Edits to a nanobody against coenzyme PQQ synthesis protein D (PqqD)

Target, PqqD from Eubacteriales: MDMKESVKLKKQLNVTDLSGEKVMIDFESGKYFMIKGAGNDIWDLIQEEITVEDIINRLLGEYDVSREECTASVQEFLGKLKELDFI

Starting nanobody (VHH): EVQLVESGGGVVQPGGSLRLSCAASGFTLSRRVMYWYRQAAGIERELIARIKSFDRTNYVDSVKGRFTISRDNSENTMYLQMNSLRAEDTGLYYCAKPKGLISLDDDDLIWGQGTLVTVSS

Structure prediction before any mutation:
Amino acid sequence: MDMKESVKLKKQLNVTDLSGEKVMIDFESGKYFMIKGAGNDIWDLIQEEITVEDIINRLLGEYDVSREECTASVQEFLGKLKELDFI
Amino acid sequence: EVQLVESGGGVVQPGGSLRLSCAASGFTLSRRVMYWYRQAAGIERELIARIKSFDRTNYVDSVKGRFTISRDNSENTMYLQMNSLRAEDTGLYYCAKPKGLISLDDDDLIWGQGTLVTVSS
Repeated sequence: MDMKESVKLKKQLNVTDLSGEKVMIDFESGKYFMIKGAGNDIWDLIQEEITVEDIINRLLGEYDVSREECTASVQEFLGKLKELDFI
Repeated sequence: EVQLVESGGGVVQPGGSLRLSCAASGFTLSRRVMYWYRQAAGIERELIARIKSFDRTNYVDSVKGRFTISRDNSENTMYLQMNSLRAEDTGLYYCAKPKGLISLDDDDLIWGQGTLVTVSS
């Protein structure tokens, strides 16, 4: 995804918080998802419109990770959410 | 090479206490997301505690108020202080971390080998 592209969760899901980890069920697909690590922080950020670049910069401030690793991880996660039609 | 090694398990009476350690090598555990899991016989591994950036913590209800997760960055070690132990706390205790910054399921975790806690009279 383009670094300046904006994303926002466009689908309301049933979400349960298990000790800071989000578990959600997409009733259309019948699949469940458990988000680990910094994915939970991304999930919170995309409740409102935000750019890919801003997501990355926020995570670099929270986690001890290189920009390269952070960018790859964010792009992979957002790509999965797009594939699932959540964004 | 990333490795996690748990220690501190043992046999304890109900109401007793134990402190588990998770020694980390191959990465610096400060500001990283780290987990404690446990597995009782015949049951799937369950998440019991999480520590994240700036030592913010979360616990499942069954251990809240009894267990405390912490870390010592100078020792590169995470701890689980377990108080008021009960028979149902018996099991194999694991520390874990995500392989990368983000994981979408449990298959993306790095695990220690586990340390056994037995609570019996």

The site on the target took in a strand from Phe33 to Lys36, a short stretch from Leu18 to Glu21, and neighbouring helices and loops. It offered acidic side chains, including Asp41, Glu62, Asp64 and Glu69, and hydrophobic ones, including Ile35, Val65 and Phe77. Residues are numbered sequentially along each chain, not by an antibody scheme.

All structures and changes in binding were computed, and none was checked by experiment. Each trial was made on the best design so far, called the template, and compared with it. The first template was the starting nanobody, which could not be placed reliably on the target.

Trial 1. The K52R/S103D variant was predicted to bind the target less well. It kept a positive charge at position 52 in CDR2 and added a negative one at 103 in CDR3. Neither it nor the template had a dependable placement, so no contacts could explain the loss. The edits were dropped.

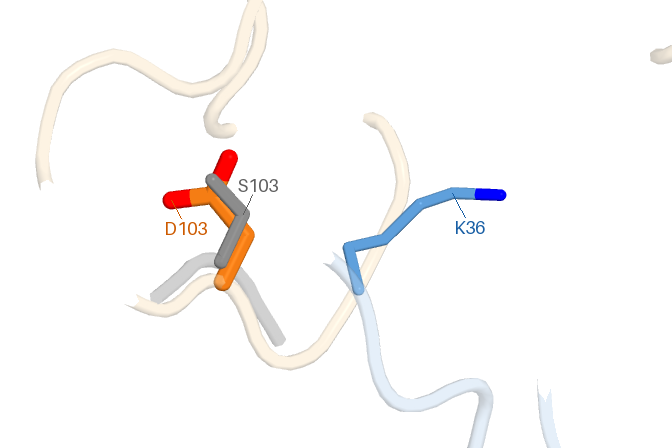
S103D is shown near target Lys36, with the old side chain in gray, the new one in orange and the target in blue. These views use one predicted model apiece and draw its polar contacts as dashes; the text follows the consensus of the predictions, so the two can differ.

Trial 2. For Y35R/S103Y, the computed consequence was weaker binding. An aromatic residue in CDR1 became a flexible cation, and a small CDR3 serine became a large aromatic. The binding geometry remained uncertain, neither edit could be blamed separately, and the template stayed.

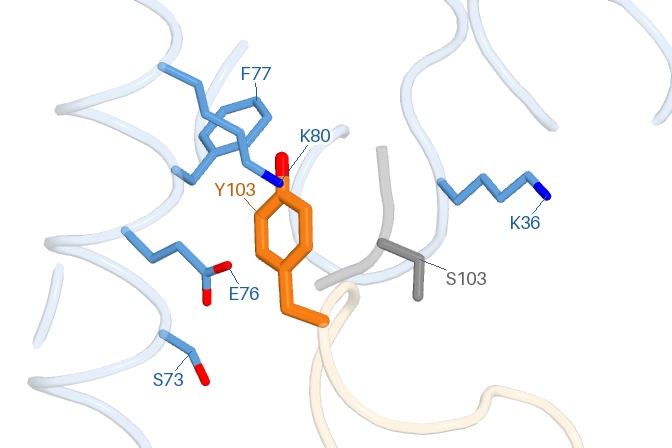
S103Y is shown with target Lys36, Ser73, Glu76, Phe77 and Lys80.

Trial 3. Here K52N/I102W kept predicted binding about steady. The pair removed a charge from CDR2 and enlarged a hydrophobic side chain in CDR3. The nanobody still had no well-defined position on the target, and the edits were not kept.

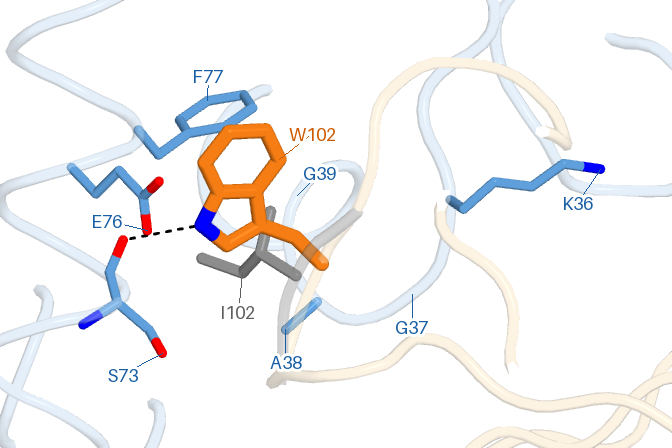
I102W is shown with target Lys36 to Gly39, Ser73 and Phe77.

Trial 4. Bearing K52S/S53G, the binder was expected to bind less strongly. Adjacent CDR2 residues were shortened, removing a charge and giving the backbone more freedom. There was no trustworthy interface from which to read a cause, and the pair was discarded.

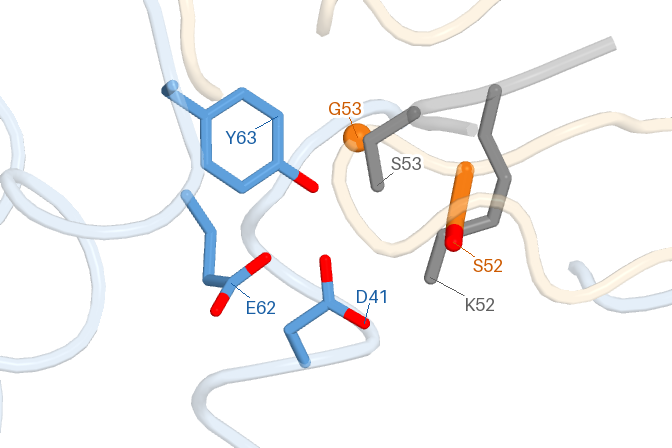
K52S/S53G is shown with target Asp41, Glu62 and Tyr63.

Trial 5. The K52N variant bound worse in the prediction and was dropped. This isolated the exchange of the CDR2 lysine for a shorter, neutral amide, suggesting that its charge or reach was useful. It also implied that I102W might have offset a loss in trial 3, although no reliable contacts showed how.

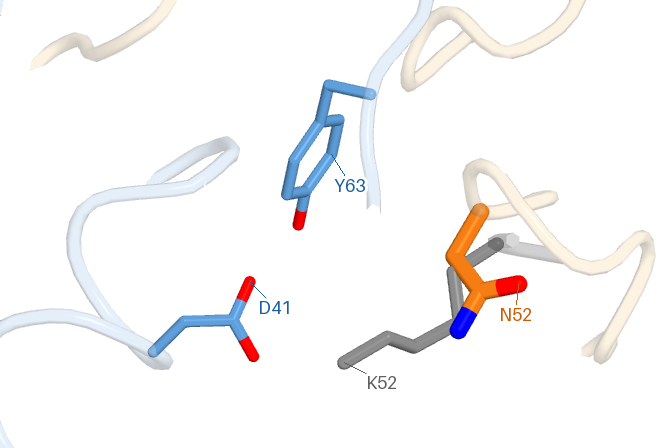
K52N is shown with target Asp41 and Tyr63.

Trial 6. With F54G/S103A, the modelled result was that binding roughly held. CDR2 lost an aromatic ring and CDR3 a hydroxyl group, but how the nanobody met the target remained unresolved. The template was unchanged.

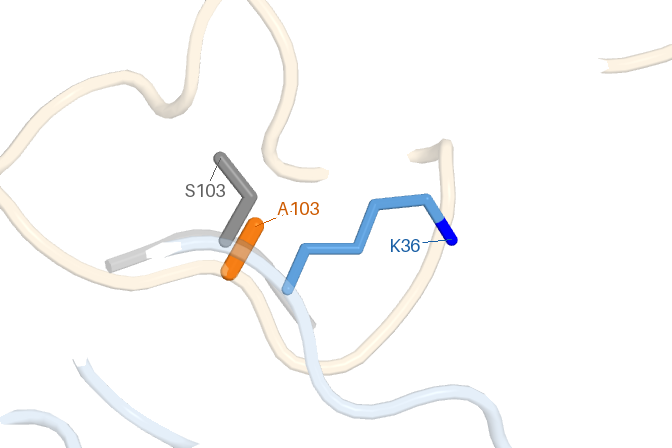
S103A is shown beside target Lys36.

Trial 7. Here S103W lowered predicted binding and was set aside. As a lone edit, it suggested that a bulky indole suited this CDR3 position less well than serine. The placement was too uncertain to identify any clash.

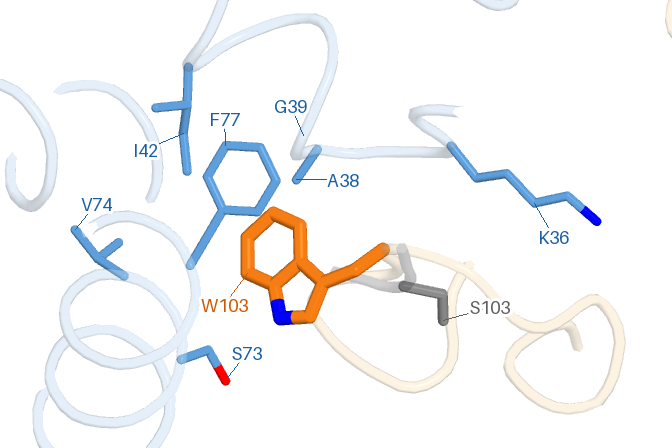
S103W is shown with target Lys36, Ala38, Ile42, Ser73 and Phe77.

Trial 8. Carrying R32G/L104S, the binder was predicted to bind with much the same strength. A positive charge left CDR1, and a hydrophobic CDR3 residue became small and polar. No credible arrangement of the complex emerged, and neither edit was carried forward.

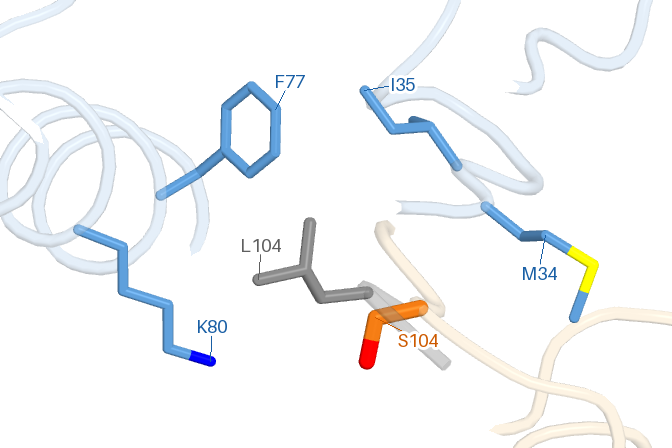
L104S is shown with target Met34, Ile35, Phe77 and Lys80.

Trial 9. The K52T/S53A variant was computed to bind worse and was dropped. Contacts for these CDR2 residues were again unavailable. No variant that replaced binder Lys52 had improved on the template, which was consistent with a preference for lysine, though most had carried a second edit.

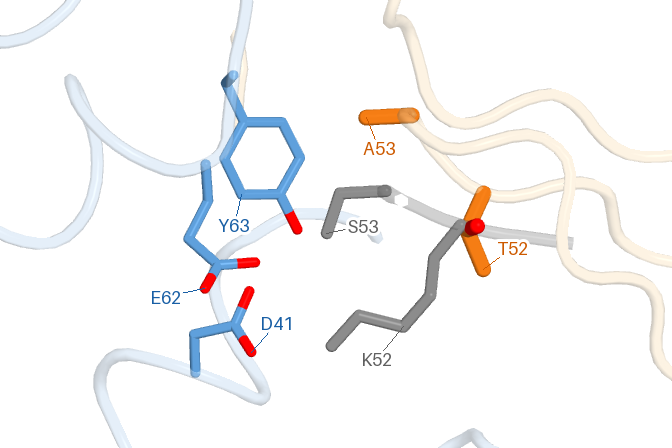
K52T/S53A is shown with target Asp41, Glu62 and Tyr63.

Trial 10. For S103G/L104W, the prediction was that binding improved. The nanobody now took up a well-defined position, with CDR3 against the target strand. Binder Gly103 made a backbone-to-backbone hydrogen bond with target Lys36, and binder Trp104 lay against target Ile35, Phe77, Lys80 and Leu81. A broad indole can cover both hydrophobic side chains and the aliphatic stem of a lysine, while glycine may have let the backbones approach closely. The trial did not separate these effects, and both edits entered the template.

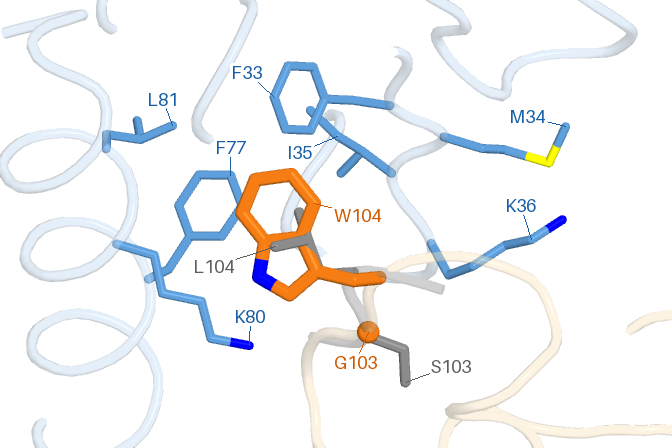
S103G/L104W is shown with target Phe33 to Lys36, Phe77, Lys80 and Leu81.

Trial 11. Here S53G/Y59Q raised predicted binding. In CDR2, Ser53 had rested against target Glu62 and hydrogen-bonded to it, whereas Gly53 only grazed target Glu62 and Tyr63. Binder Gln59 kept the backbone hydrogen bond that tyrosine had made to target Ser19. Elsewhere, binder Lys52 gained a salt bridge with target Glu62, and binder Arg31 paired its backbone with that of target Asp64, while binder Arg32 lost its salt bridge with target Glu69. The benefit may have come from this resettling of the loops, and both edits were kept.

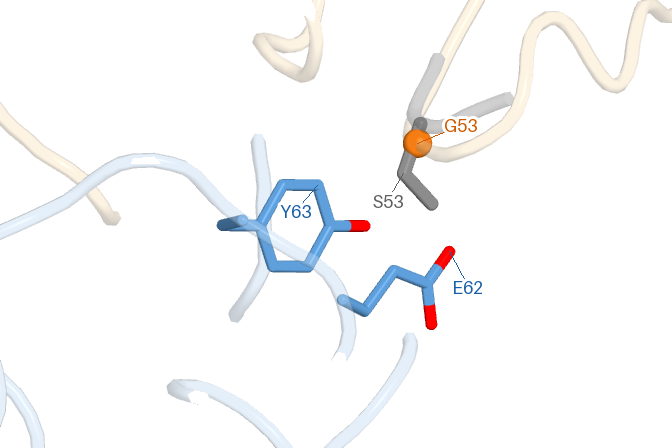
S53G is shown with target Glu62 and Tyr63.

Trial 12. Bearing R50Y/L101T, the binder was expected to bind far less strongly, and it could no longer be placed reliably. In CDR2, Arg50 had lain against target Gly20 and Glu21, hydrogen-bonding to the glycine backbone and forming a salt bridge with the glutamate. In CDR3, Leu101 had paired its backbone with target Ala38 and nestled among target Ala38, Tyr63, Val65, Cys70 and Ser73. Tyrosine lacks arginine's charge, and threonine is shorter and more polar than leucine, so either edit could have removed an anchor. Both were discarded.

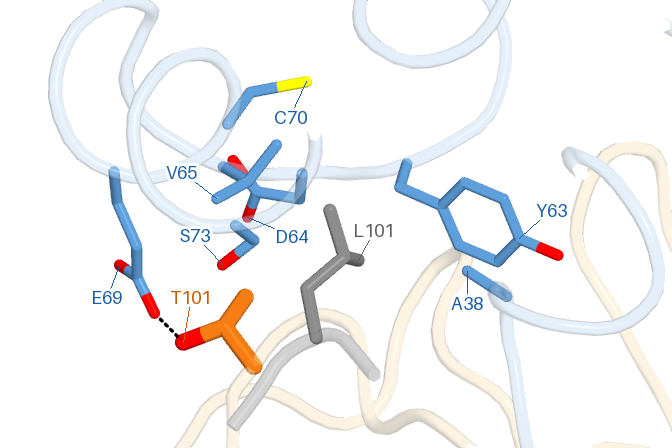
L101T is shown with target Ala38, Tyr63, Val65, Cys70 and Ser73.

Trial 13. The G103A variant was predicted to bind worse. In CDR3, alanine preserved the backbone hydrogen bond with target Lys36 and added packing against it, while binder Arg32 regained its salt bridge with target Glu69. These contacts did not explain the loss. Glycine may have allowed a backbone shape that even a methyl group strained, and it stayed in the template.

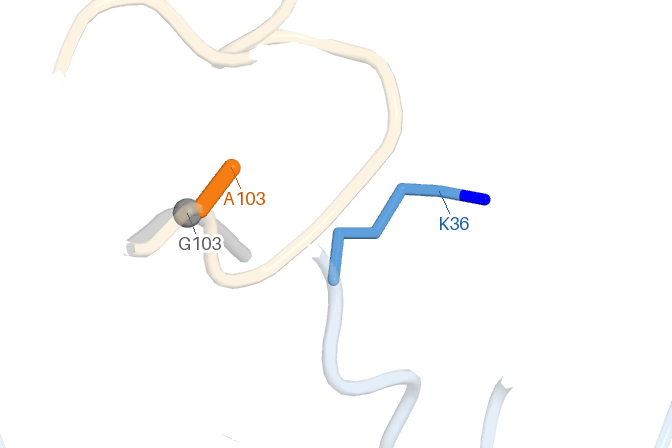
G103A is shown beside target Lys36.

Trial 14. With I102V/D105G, the computed consequence was stronger binding. In CDR3, Val102 touched target Ala38, Gly39, Ser73 and Phe77, just as isoleucine had, and Gly105 retained the aspartate's backbone pairing with target Met34. The salt bridge from binder Arg32 to target Glu69 returned, but it had also done so in trial 13, so the contacts gave no clear reason. Smaller side chains, or one less negative charge, may have eased the loop's fit. Both edits joined the template.

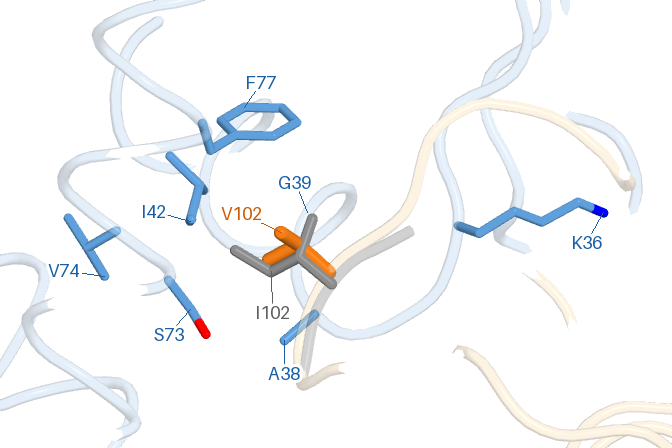
I102V is shown with target Ala38, Gly39, Ile42, Ser73 and Phe77.

Trial 15. Here Y35R/V102L lowered predicted binding sharply and left the nanobody's position uncertain. In CDR1, Tyr35 had packed against target Glu21 and Lys36, with hydrogen bonds to Glu21 and the backbone of target Gly37. Arginine could in principle pair with the glutamate, but it would remove the ring and bring a positive charge near the lysine. In CDR3, Val102 had sat against target Ala38, Gly39, Ser73 and Phe77, where leucine's different branching might fit poorly. Y35R had also been part of the loss in trial 2 but was never tested alone. The template stayed.

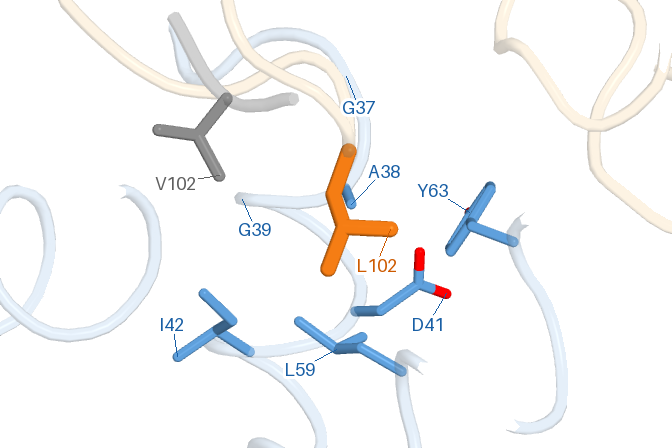
V102L is shown with target Gly37 to Gly39, Asp41, Ile42, Leu59 and Tyr63, with the variant laid onto the template's pose.

Trial 16. Carrying Q59Y/W104L, which restored two starting residues, the binder was modelled as binding far less strongly. Binder position 59 kept its backbone hydrogen bond to target Ser19. Binder Trp104 had covered target Phe33, Ile35, Phe77, Lys80 and Leu81, whereas leucine reached only Ile35 and Lys80. Binder Arg31 lost its backbone pairing with target Asp64, and binder Lys52 its salt bridge with target Glu62. A new hydrogen bond from the backbone of binder Leu101 to target Ser73 and a salt bridge from binder Asp108 to target Lys80 did not compensate. Reduced hydrophobic coverage was a plausible cause, though Q59Y could also have contributed. Neither reversal was kept.

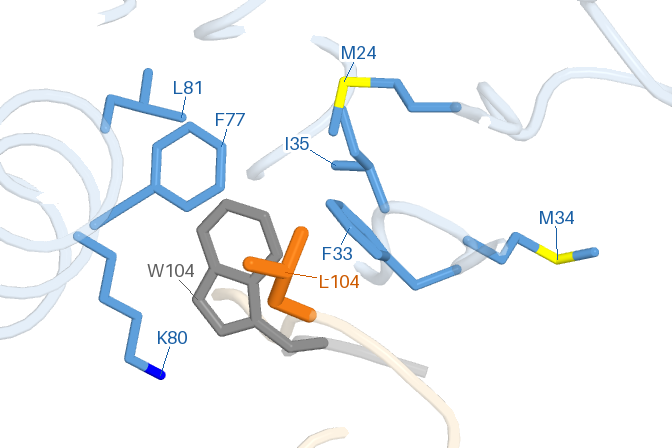
W104L is shown with target Phe33, Ile35, Phe77, Lys80 and Leu81.

Trial 17. The R32K variant was predicted to bind better. This CDR1 position stayed positive but switched its salt bridge from target Glu69 to target Asp64. Binder Arg31 gained hydrogen bonds to the backbone of target Leu60 and Tyr63, and the backbone of binder Gly53 bonded to target Glu62, while binder Val102 lost contact with target Ala38. The shorter lysine may have seated CDR1 more closely against the target's acidic loop. The edit was kept.

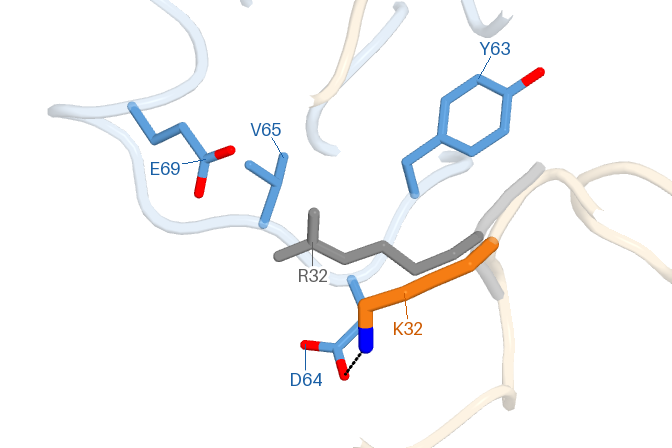
R32K is shown with target Tyr63, Asp64, Val65 and Glu69.

The best design overall carried R32K/S53G/Y59Q/I102V/S103G/L104W/D105G. It had a confidently modelled interface and was predicted to bind far better than the starting nanobody.

Final sequence: EVQLVESGGGVVQPGGSLRLSCAASGFTLSRKVMYWYRQAAGIERELIARIKGFDRTNQVDSVKGRFTISRDNSENTMYLQMNSLRAEDTGLYYCAKPKGLVGWGDDDLIWGQGTLVTVSS

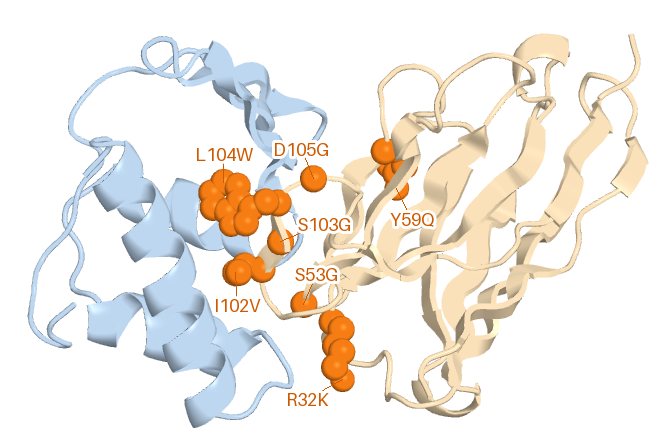
The whole final complex is shown with the target in pale blue, the binder in pale orange and the side chains that differ from the start as orange spheres.

The predictions favored a CDR3 that paired its backbone with the target's: binder Leu101, Gly103 and Gly105 bonded to target Ala38, Lys36 and Met34, respectively. Hydrophobic side chains filled in around this pairing, with binder Leu101 near target Tyr63 and Val65, Val102 on target Gly39 and Ser73, and Trp104 across target Phe33, Ile35, Phe77 and Lys80. Target Lys36 was further held by binder Tyr37, Asp106 and Leu109.

Against the target's acidic residues, the predictions favored positive side chains in CDR1 and CDR2. Binder Lys32 met target Asp64, binder Arg50 met target Glu21, and binder Lys52 met target Asp41 and Glu62. Binder Tyr35 also bonded to target Glu21, and binder Arg31 to the target backbone from Leu60 to Asp64.

Single edits supported lysine at binder positions 32 and 52 and glycine at 103, where the predictions argued against even alanine. On the less direct evidence of paired edits, they also argued against shrinking Trp104, replacing Tyr35 with arginine, removing the charge of Arg50, or putting a small polar residue in place of Leu101.